# A nanobody interface with PcaR

The nanobody covers a surface of PcaR, the Pca regulon transcriptional regulator of Alphaproteobacteria, that is assembled from helices, strands and the loops between them. Nonpolar side chains lie there among polar and charged ones. Every structure and every effect on binding described here is a prediction made by computation, with no measurement behind it.

Target sequence: MSDKDPYSVPGLVRGLTLLQTFTPQRPEQTMAQLAQTLGITRSAVFRTVHTLVQEGFLLPVRDGNHFRLGPAVLRVSYGYLASRELLEVAQKPLEALRDAQDWSGHLGVLDGRHILYLIRLPASDGLSSLVHVGSRLPATMTAMGRVLLSRKTEPQIRRLLEGQPKAATEKALAAWRKDSASPSVIHNGSFETGLCSVAAPIHDMSGEVVAAISATKQTDTVPASVEREVLKTAYAISRAMGWNAPAP

Starting nanobody: QVQLQESGGGLVQAGGSLRLSCAASERTLDDYAVGWFRQGPGKEREFAAAIFWIGGIAYYADSVKGRFTISRDNDKNTVYLQMNSLKPDDTAVYYCAAAFFPESAGRILESDADYWGQGTQVTVSS

Predicted structure:
Amino acid sequence: MSDKDPYSVPGLVRGLTLLQTFTPQRPEQTMAQLAQTLGITRSAVFRTVHTLVQEGFLLPVRDGNHFRLGPAVLRVSYGYLASRELLEVAQKPLEALRDAQDWSGHLGVLDGRHILYLIRLPASDGLSSLVHVGSRLPATMTAMGRVLLSRKTEPQIRRLLEGQPKAATEKALAAWRKDSASPSVIHNGSFETGLCSVAAPIHDMSGEVVAAISATKQTDTVPASVEREVLKTAYAISRAMGWNAPAP
Amino acid sequence: QVQLQESGGGLVQAGGSLRLSCAASERTLDDYAVGWFRQGPGKEREFAAAIFWIGGIAYYADSVKGRFTISRDNDKNTVYLQMNSLKPDDTAVYYCAAAFFPESAGRILESDADYWGQGTQVTVSS
């Protein structure tokens, strides 16, 4: 637990936690709101906010009573994105998939219990506009997240499910086994809502699954041709990442 | 363990509006797809609306599309159903449901739901 980690730097943890409270739905916050969210005094959060403003990670806005994320956040995130071979090799194959099928394309990686979107390629229906690069969505509720979870071991999935009732755990494990038995995860739409997704894993040279791609569209079912193209695209990206498996 | 509590039901005249709330205790809803179901007199429970994450696509049954709006506020650990242009056919007990690992795309099936609220009565008079 945190009280047994002598290497933790509490002020740094506080600053990083504070930055993560900003979302597209909550882009501006006051000192009081930040203090309340973090469960600390206003004087304690004042020093953290002051530092983050000085370093460019927060910007004071309006009359200085509100704060937004600042441009330093982008500079750090760009270093991460620009150094990833995965993004370089995935971009064009995903564009080709989107263009040929007219399904929105995405690339994502696991970040804890969430899927972090790294590439977003909207198709003509515009549904990809509901996520942005940097969006974090619950992994259990997205096709990409589900495909990534399906390649984890059962002990790893049971750790994810800790704290859920037995009935919910058994249902989740049944769904996980179903996902694990397939090369892709397909979520067919309902007539009333009509959103379909298909996702496939990306392997690196070690053979480990390191990411997933997806295609989405508002329609009734995922056509077999779309599933095949998603799998083919995932294979091409995995080969470019050094995966040495035979073609599916 | 998640405990869901609905509120905001009541009696309203046709054409009126109500806002239902579903608040969770014991656990955050952040990791759950949340939806509303309803059961009218003598009818089976049916899907009304769902939202899988904050800022995500909302999904609606055809019978309520355009009139109902689902939203979520993760800071308040609450999901809302704004019901406008209410009709007598909307009279039902409304149930909130949450699913951690749903099988369906875009909506929540009854079989997906891991947790249910107790229900809140909405009655629309003509």

Residues are numbered sequentially along each chain, without an antibody numbering scheme. Substitutions are always in the binder, and each design is built on and compared with the baseline, the best design up to that point.

## The CDR1 and CDR2 contacts

The first design, G55E in CDR2, is computed to be strongly unfavorable. The glycine only grazes target L130, and with glutamate in its place the binder cannot be positioned reliably. A longer, charged side chain may be hard to accommodate in this arrangement, although so faint an original contact explains little.

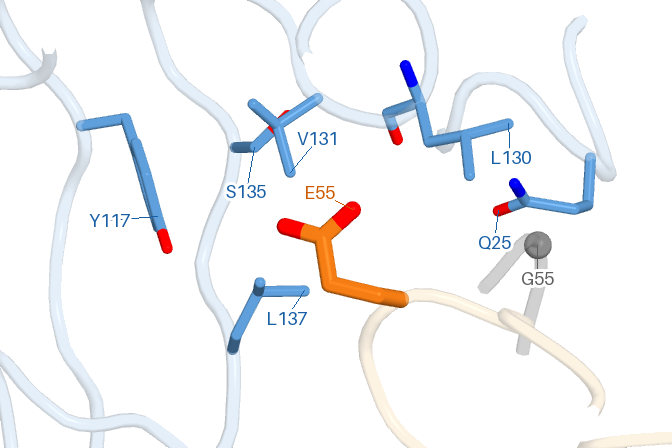
G55E near target L130, V131 and S135, with the old side chain gray, the new one orange and target residues blue. The close-ups each come from a single predicted structure, whose polar contacts are dashed; some don't hold up in repeat predictions, and the text doesn't count them.

D31S, in CDR1, is also computed to be very unfavorable. The aspartate forms a salt bridge with target R113, which a neutral serine cannot reproduce, and no dependable complex emerges. The loop probably needs a negative charge near this arginine.

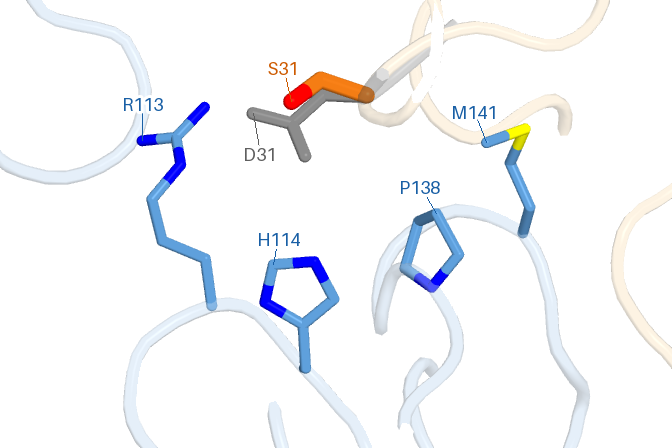
D31S with target R113, H114 and P138.

## CDR3 and the neighboring loops

For A105E in CDR3, the computed effect is favorable. Alanine rests against target H187. Glutamate keeps that contact, reaches target T142, and forms hydrogen bonds with target S197 and the backbone of target A143. Its carboxylate appears to satisfy polar groups that a methyl group can neither reach nor pair with. This design becomes the baseline.

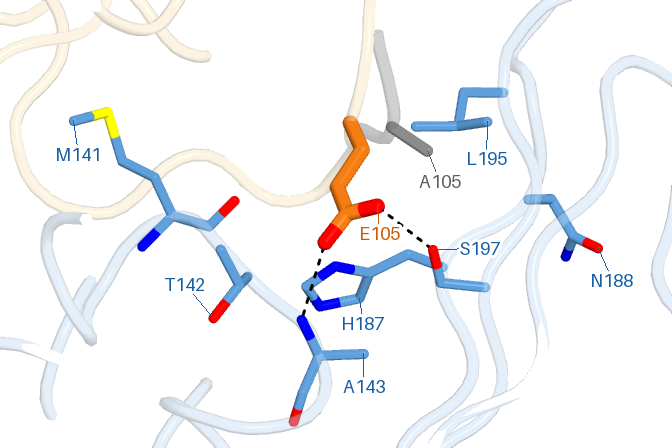
A105E among target T142, A143, H187 and S197.

On this new baseline, G55E is computed to be strongly unfavorable once more. The glycine's slight touch on target L130 again gives way to an uncertain pose, so the added CDR3 hydrogen bonds do not suffice to accommodate it.

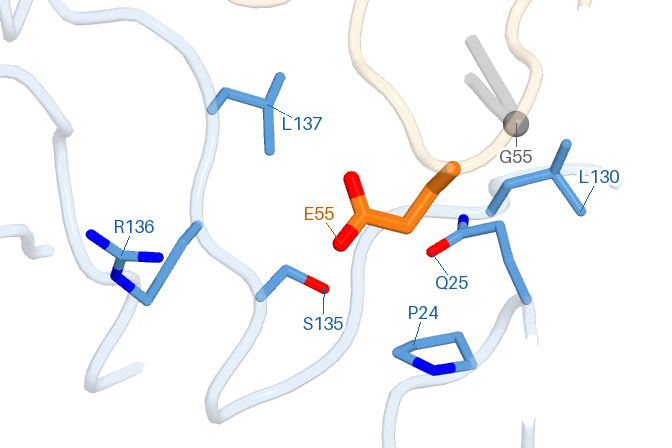
G55E beside target L130, S135, R136 and L137.

The CDR3 substitution F101L is computed to be highly unfavorable. The phenyl ring lies among target T140, R146, A172 and A175, whereas the leucine variant has no well-defined binding mode. Leucine is still hydrophobic, which suggests that this site also depends on the size or flat shape of the ring.

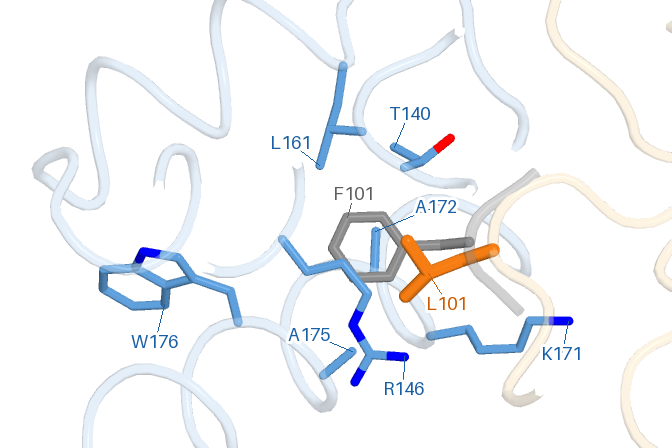
F101L with target T140, R146, A172 and A175.

A33V, in CDR1, has a computed effect that is markedly unfavorable. Alanine just brushes target M141, and the valine variant cannot be placed with confidence. Branching next to the backbone might disturb the loop, but the contacts do not establish a cause.

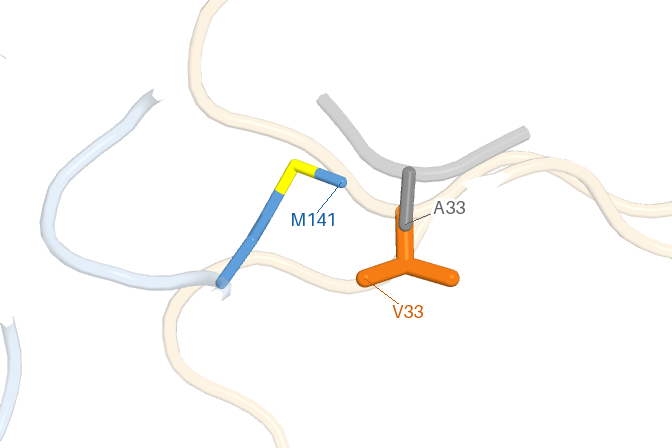
A33V beside target M141.

Together, D30N in CDR1 and P102L and L109R in CDR3 are computed to be strongly unfavorable. In the baseline, D30 skims target P138 and M141, P102 lies against target M141 and hydrogen-bonds through its backbone to target R146, and L109 has no consistent partner. The variant yields no trustworthy pose, and the loss cannot be assigned among the three substitutions.

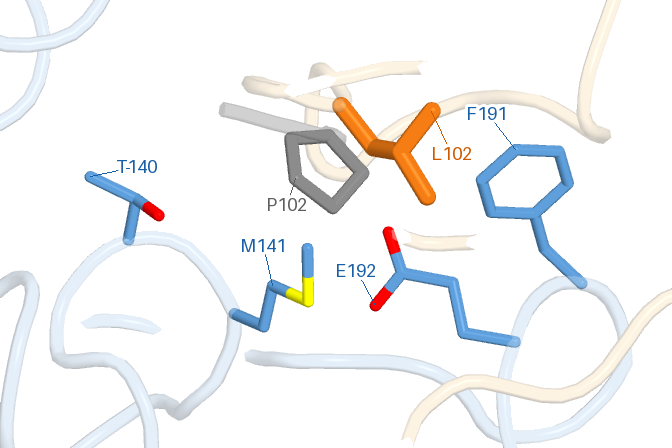
P102L with target T140, M141, F191 and E192.

The combination of G55E, P102L and S104N is computed to be strongly favorable. The binder shifts, and E55 trades glycine's faint contact with target L130 for contacts with target S135 and R136, including a hydrogen bond to the latter's backbone. L102 keeps proline's contacts and adds a backbone hydrogen bond with target T140, plausibly through the amide hydrogen that proline lacks. N104, in CDR3, meets target H187, where serine had no lasting contact.

Elsewhere, binder D30 and D31 gain hydrogen bonds to target H114, and binder F52 replaces W53 against target L137. Because G55E alone is unfavorable, its value evidently depends on context, perhaps on the shifted pose. No single substitution can take the credit, and all three enter the baseline.

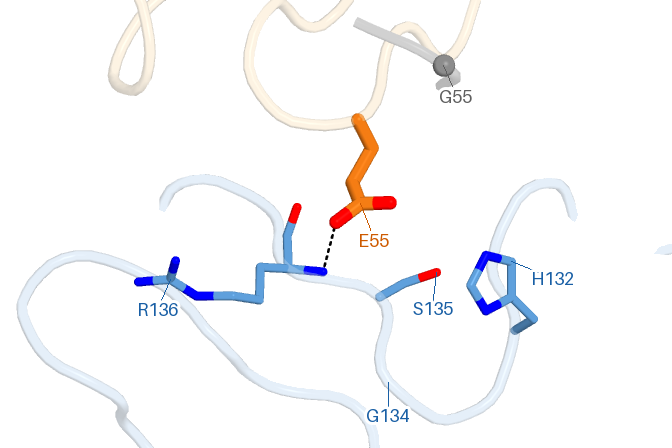
G55E with target H132, G134, S135 and R136.

## Contacts around target M141 and Q164

A design with Y32T in CDR1, F52G in CDR2 and Y115D in CDR3 is computed to be very unfavorable. Both tyrosines lose hydrogen bonds to target Q164, position 115 also leaves target P165, and position 52 leaves target L137 and M141. None of the replacements finds a stable partner. The binder moves, bringing its W53 against target P138 and M141, but this apparently cannot offset the combined loss of aromatic surface.

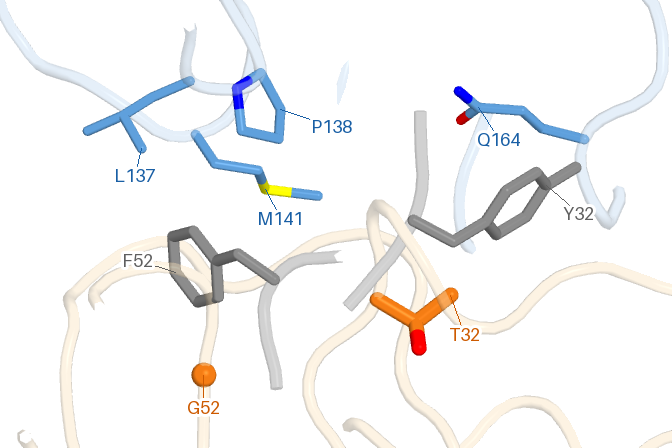
Y32T and F52G with target L137, P138, M141 and Q164.

The computed effect of D30L, A33H and Y115V together is likewise strongly unfavorable. The baseline has D30 hydrogen-bonded through its backbone to target H114, A33 against target M141, and Y115 engaging target Q164 and P165. The variant has no credible pose. Lost charge, added bulk at position 33 or the missing tyrosine could each contribute.

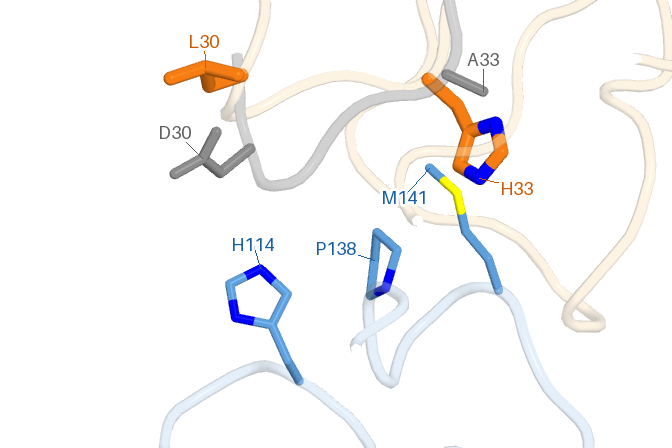
D30L and A33H near target H114, P138 and M141.

## The surface from target L130 to S190

A33L, N104S and R107Y are jointly computed to be unfavorable. The contacts change little: L33 still meets target M141, Y107 in CDR3 lies against target S190 as arginine does, and S104 keeps only a faint hold on target H187. That weakened contact is consistent with a role for asparagine, but the accompanying substitutions prevent a firm conclusion.

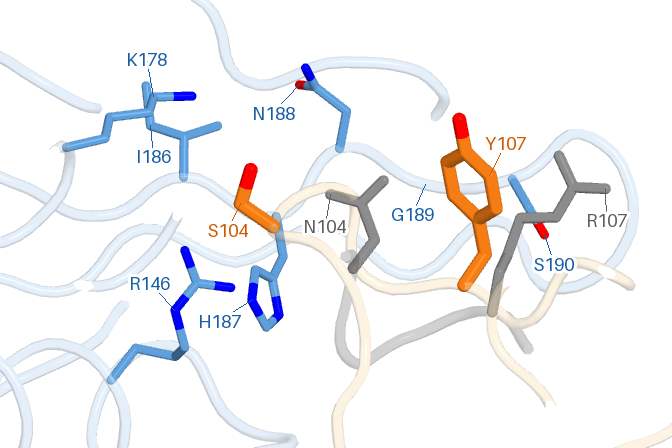
R107Y and N104S near target H187, N188, G189 and S190.

Y59R, in CDR2, is computed to be about neutral. Tyrosine rests on target L130, while arginine only glances off target L195. Binder N104 and G106 gain hydrogen bonds to target N188 and T193, respectively, while binder E105 loses contact with target L195. These changes may roughly cancel, and the baseline retains tyrosine.

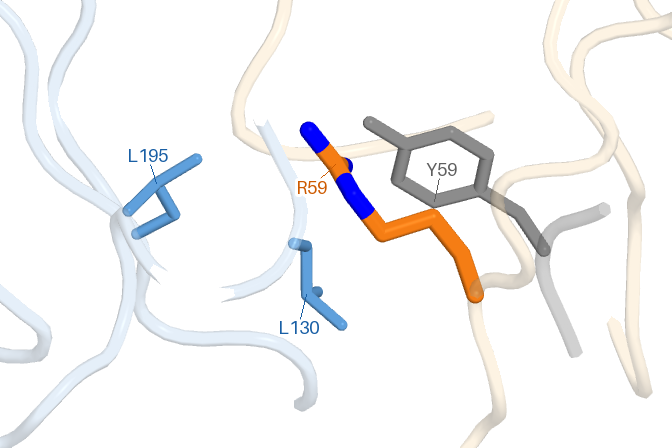
Y59R with target L130 and L195.

## CDR3 beside target R146

F101T is computed to be strongly unfavorable. Without the ring among target T140, R146, A172 and A175, the prediction settles on no clear complex. Neither a small polar residue nor the earlier leucine stands in for phenylalanine, strengthening the inference that this site needs a broad, flat side chain.

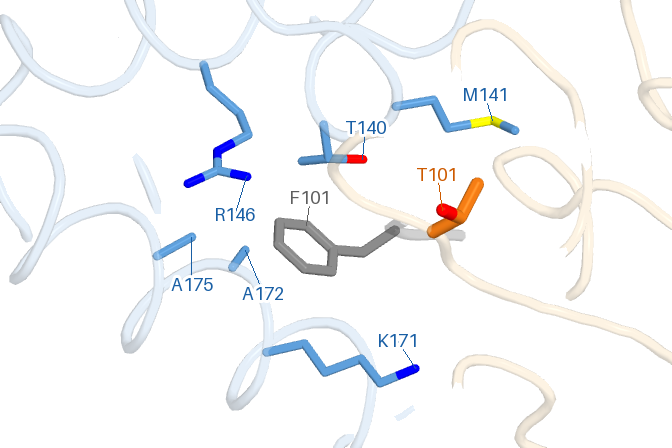
F101T among target T140, R146, A172 and A175.

For the nearby E103L, the computed effect is also highly unfavorable. Glutamate hydrogen-bonds to target R146 through its backbone, a bond leucine could in principle keep, yet the variant's placement is unreliable. The contact alone does not explain this; losing a negative charge near a basic part of the target is one possibility.

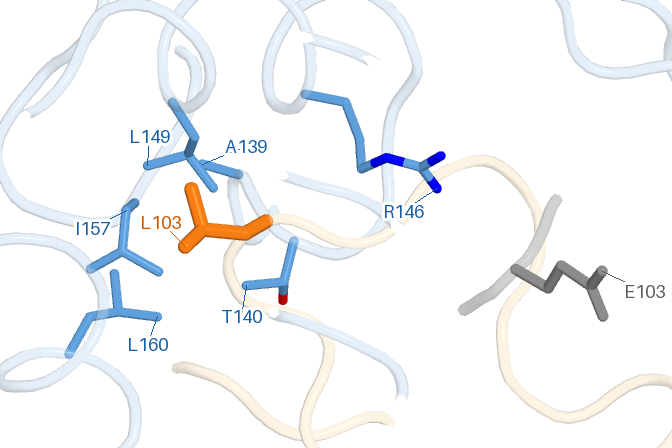
E103L with target A139, T140, R146 and L149.

## The flanks at target H114 and P165

The CDR2 substitution I54V is computed to be unfavorable. Isoleucine touches target H114 and R136, whereas the shorter valine meets target P138 instead. The binder also loses the hydrogen bond from D30 to target H114 and the contacts of Y59 with target L130 and N104 with target H187. A single methylene group may thus influence how the wider interface sits.

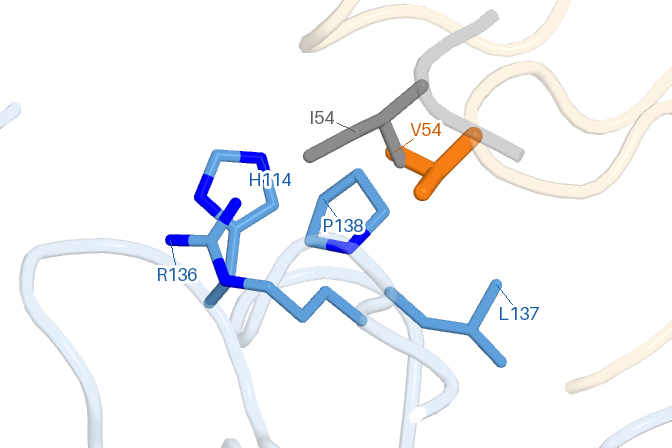
I54V with target H114, R136, L137 and P138.

Y32P, in CDR1, is computed to be favorable. Tyrosine's hydrogen bond to target Q164 disappears, and proline makes only marginal contact with target M141, so the gain probably arises indirectly. The salt bridge with target R113 passes from binder D31 to D30, and binder D31 and F52 gain contact with target P138. Binder A33 leaves target M141, and D30 gives up its bond to target H114. Proline restricts the backbone and may favor this arrangement of the loop. The substitution joins the baseline.

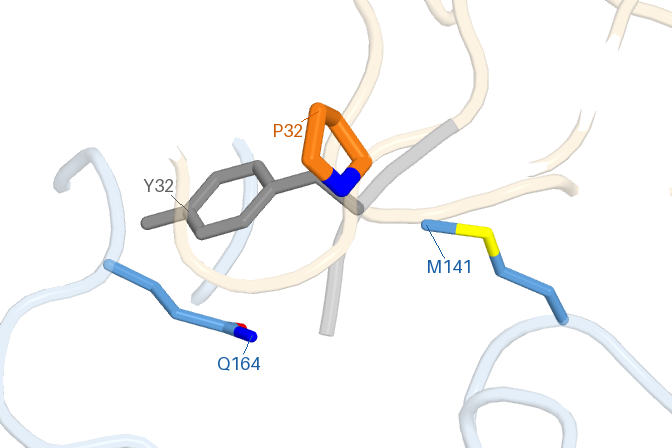
Y32P with target M141 and Q164.

D114Y, in CDR3, is computed to be strongly unfavorable. Aspartate lies against target P165, and the tyrosine variant finds no convincing position on the target. Bulk may be responsible, or the loss of charge near target K171, this aspartate's salt-bridge partner in the starting design.

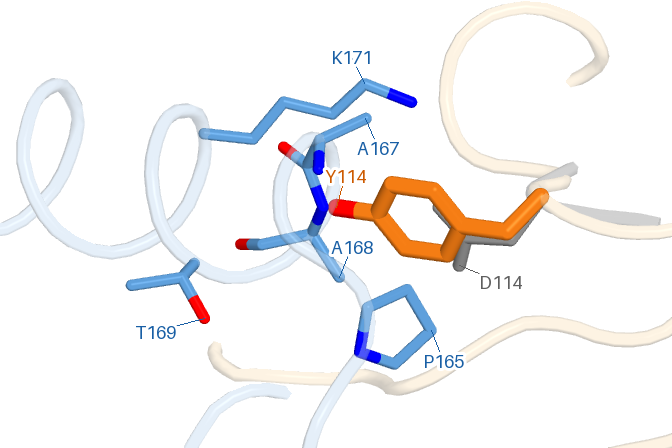
D114Y near target P165, A168 and K171.

## What the target asks of a binder

The best design carries Y32P, G55E, P102L, S104N and A105E, and is computed to be far more favorable than the start, with a confidently predicted interface.

Final nanobody: QVQLQESGGGLVQAGGSLRLSCAASERTLDDPAVGWFRQGPGKEREFAAAIFWIEGIAYYADSVKGRFTISRDNDKNTVYLQMNSLKPDDTAVYYCAAAFFLENEGRILESDADYWGQGTQVTVSS

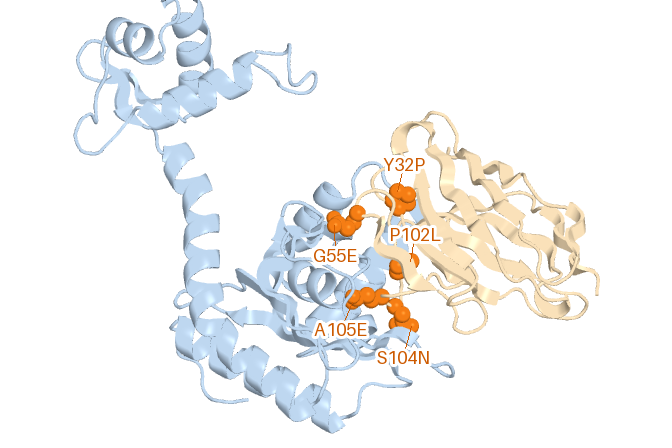
The final complex, with the target pale blue, the binder pale orange and side chains that differ from the start shown as orange spheres.

The predictions favor an interface centered on CDR3. Binder position 101 needs its phenyl ring against target T140, R146 and the helix bearing A172 and A175. Position 105 favors glutamate, which reaches target S197 and the backbone of A143. Glutamate is also preferred at 103, where it forms a salt bridge with target K178 in the final model. L102 and N104 in CDR3 and E55 in CDR2 are supported as a set, contacting target M141, H187 and the S135–L137 strand, respectively.

In CDR1, the predictions favor an acidic residue within reach of target R113, and proline at 32, apparently for loop shape. In CDR2, F52 and I57 cover nonpolar surface around target L137, isoleucine is preferred to valine at 54, and position 59 accepts tyrosine or arginine.

The changes to avoid, on these predictions, are smaller nonaromatic residues at binder position 101, the tested replacements of D31, E103 and D114, and E55 without its accompanying substitutions. Enlarging A33 or replacing Y115 also appears only in unfavorable designs, although mostly alongside other changes, which leaves those preferences less certain.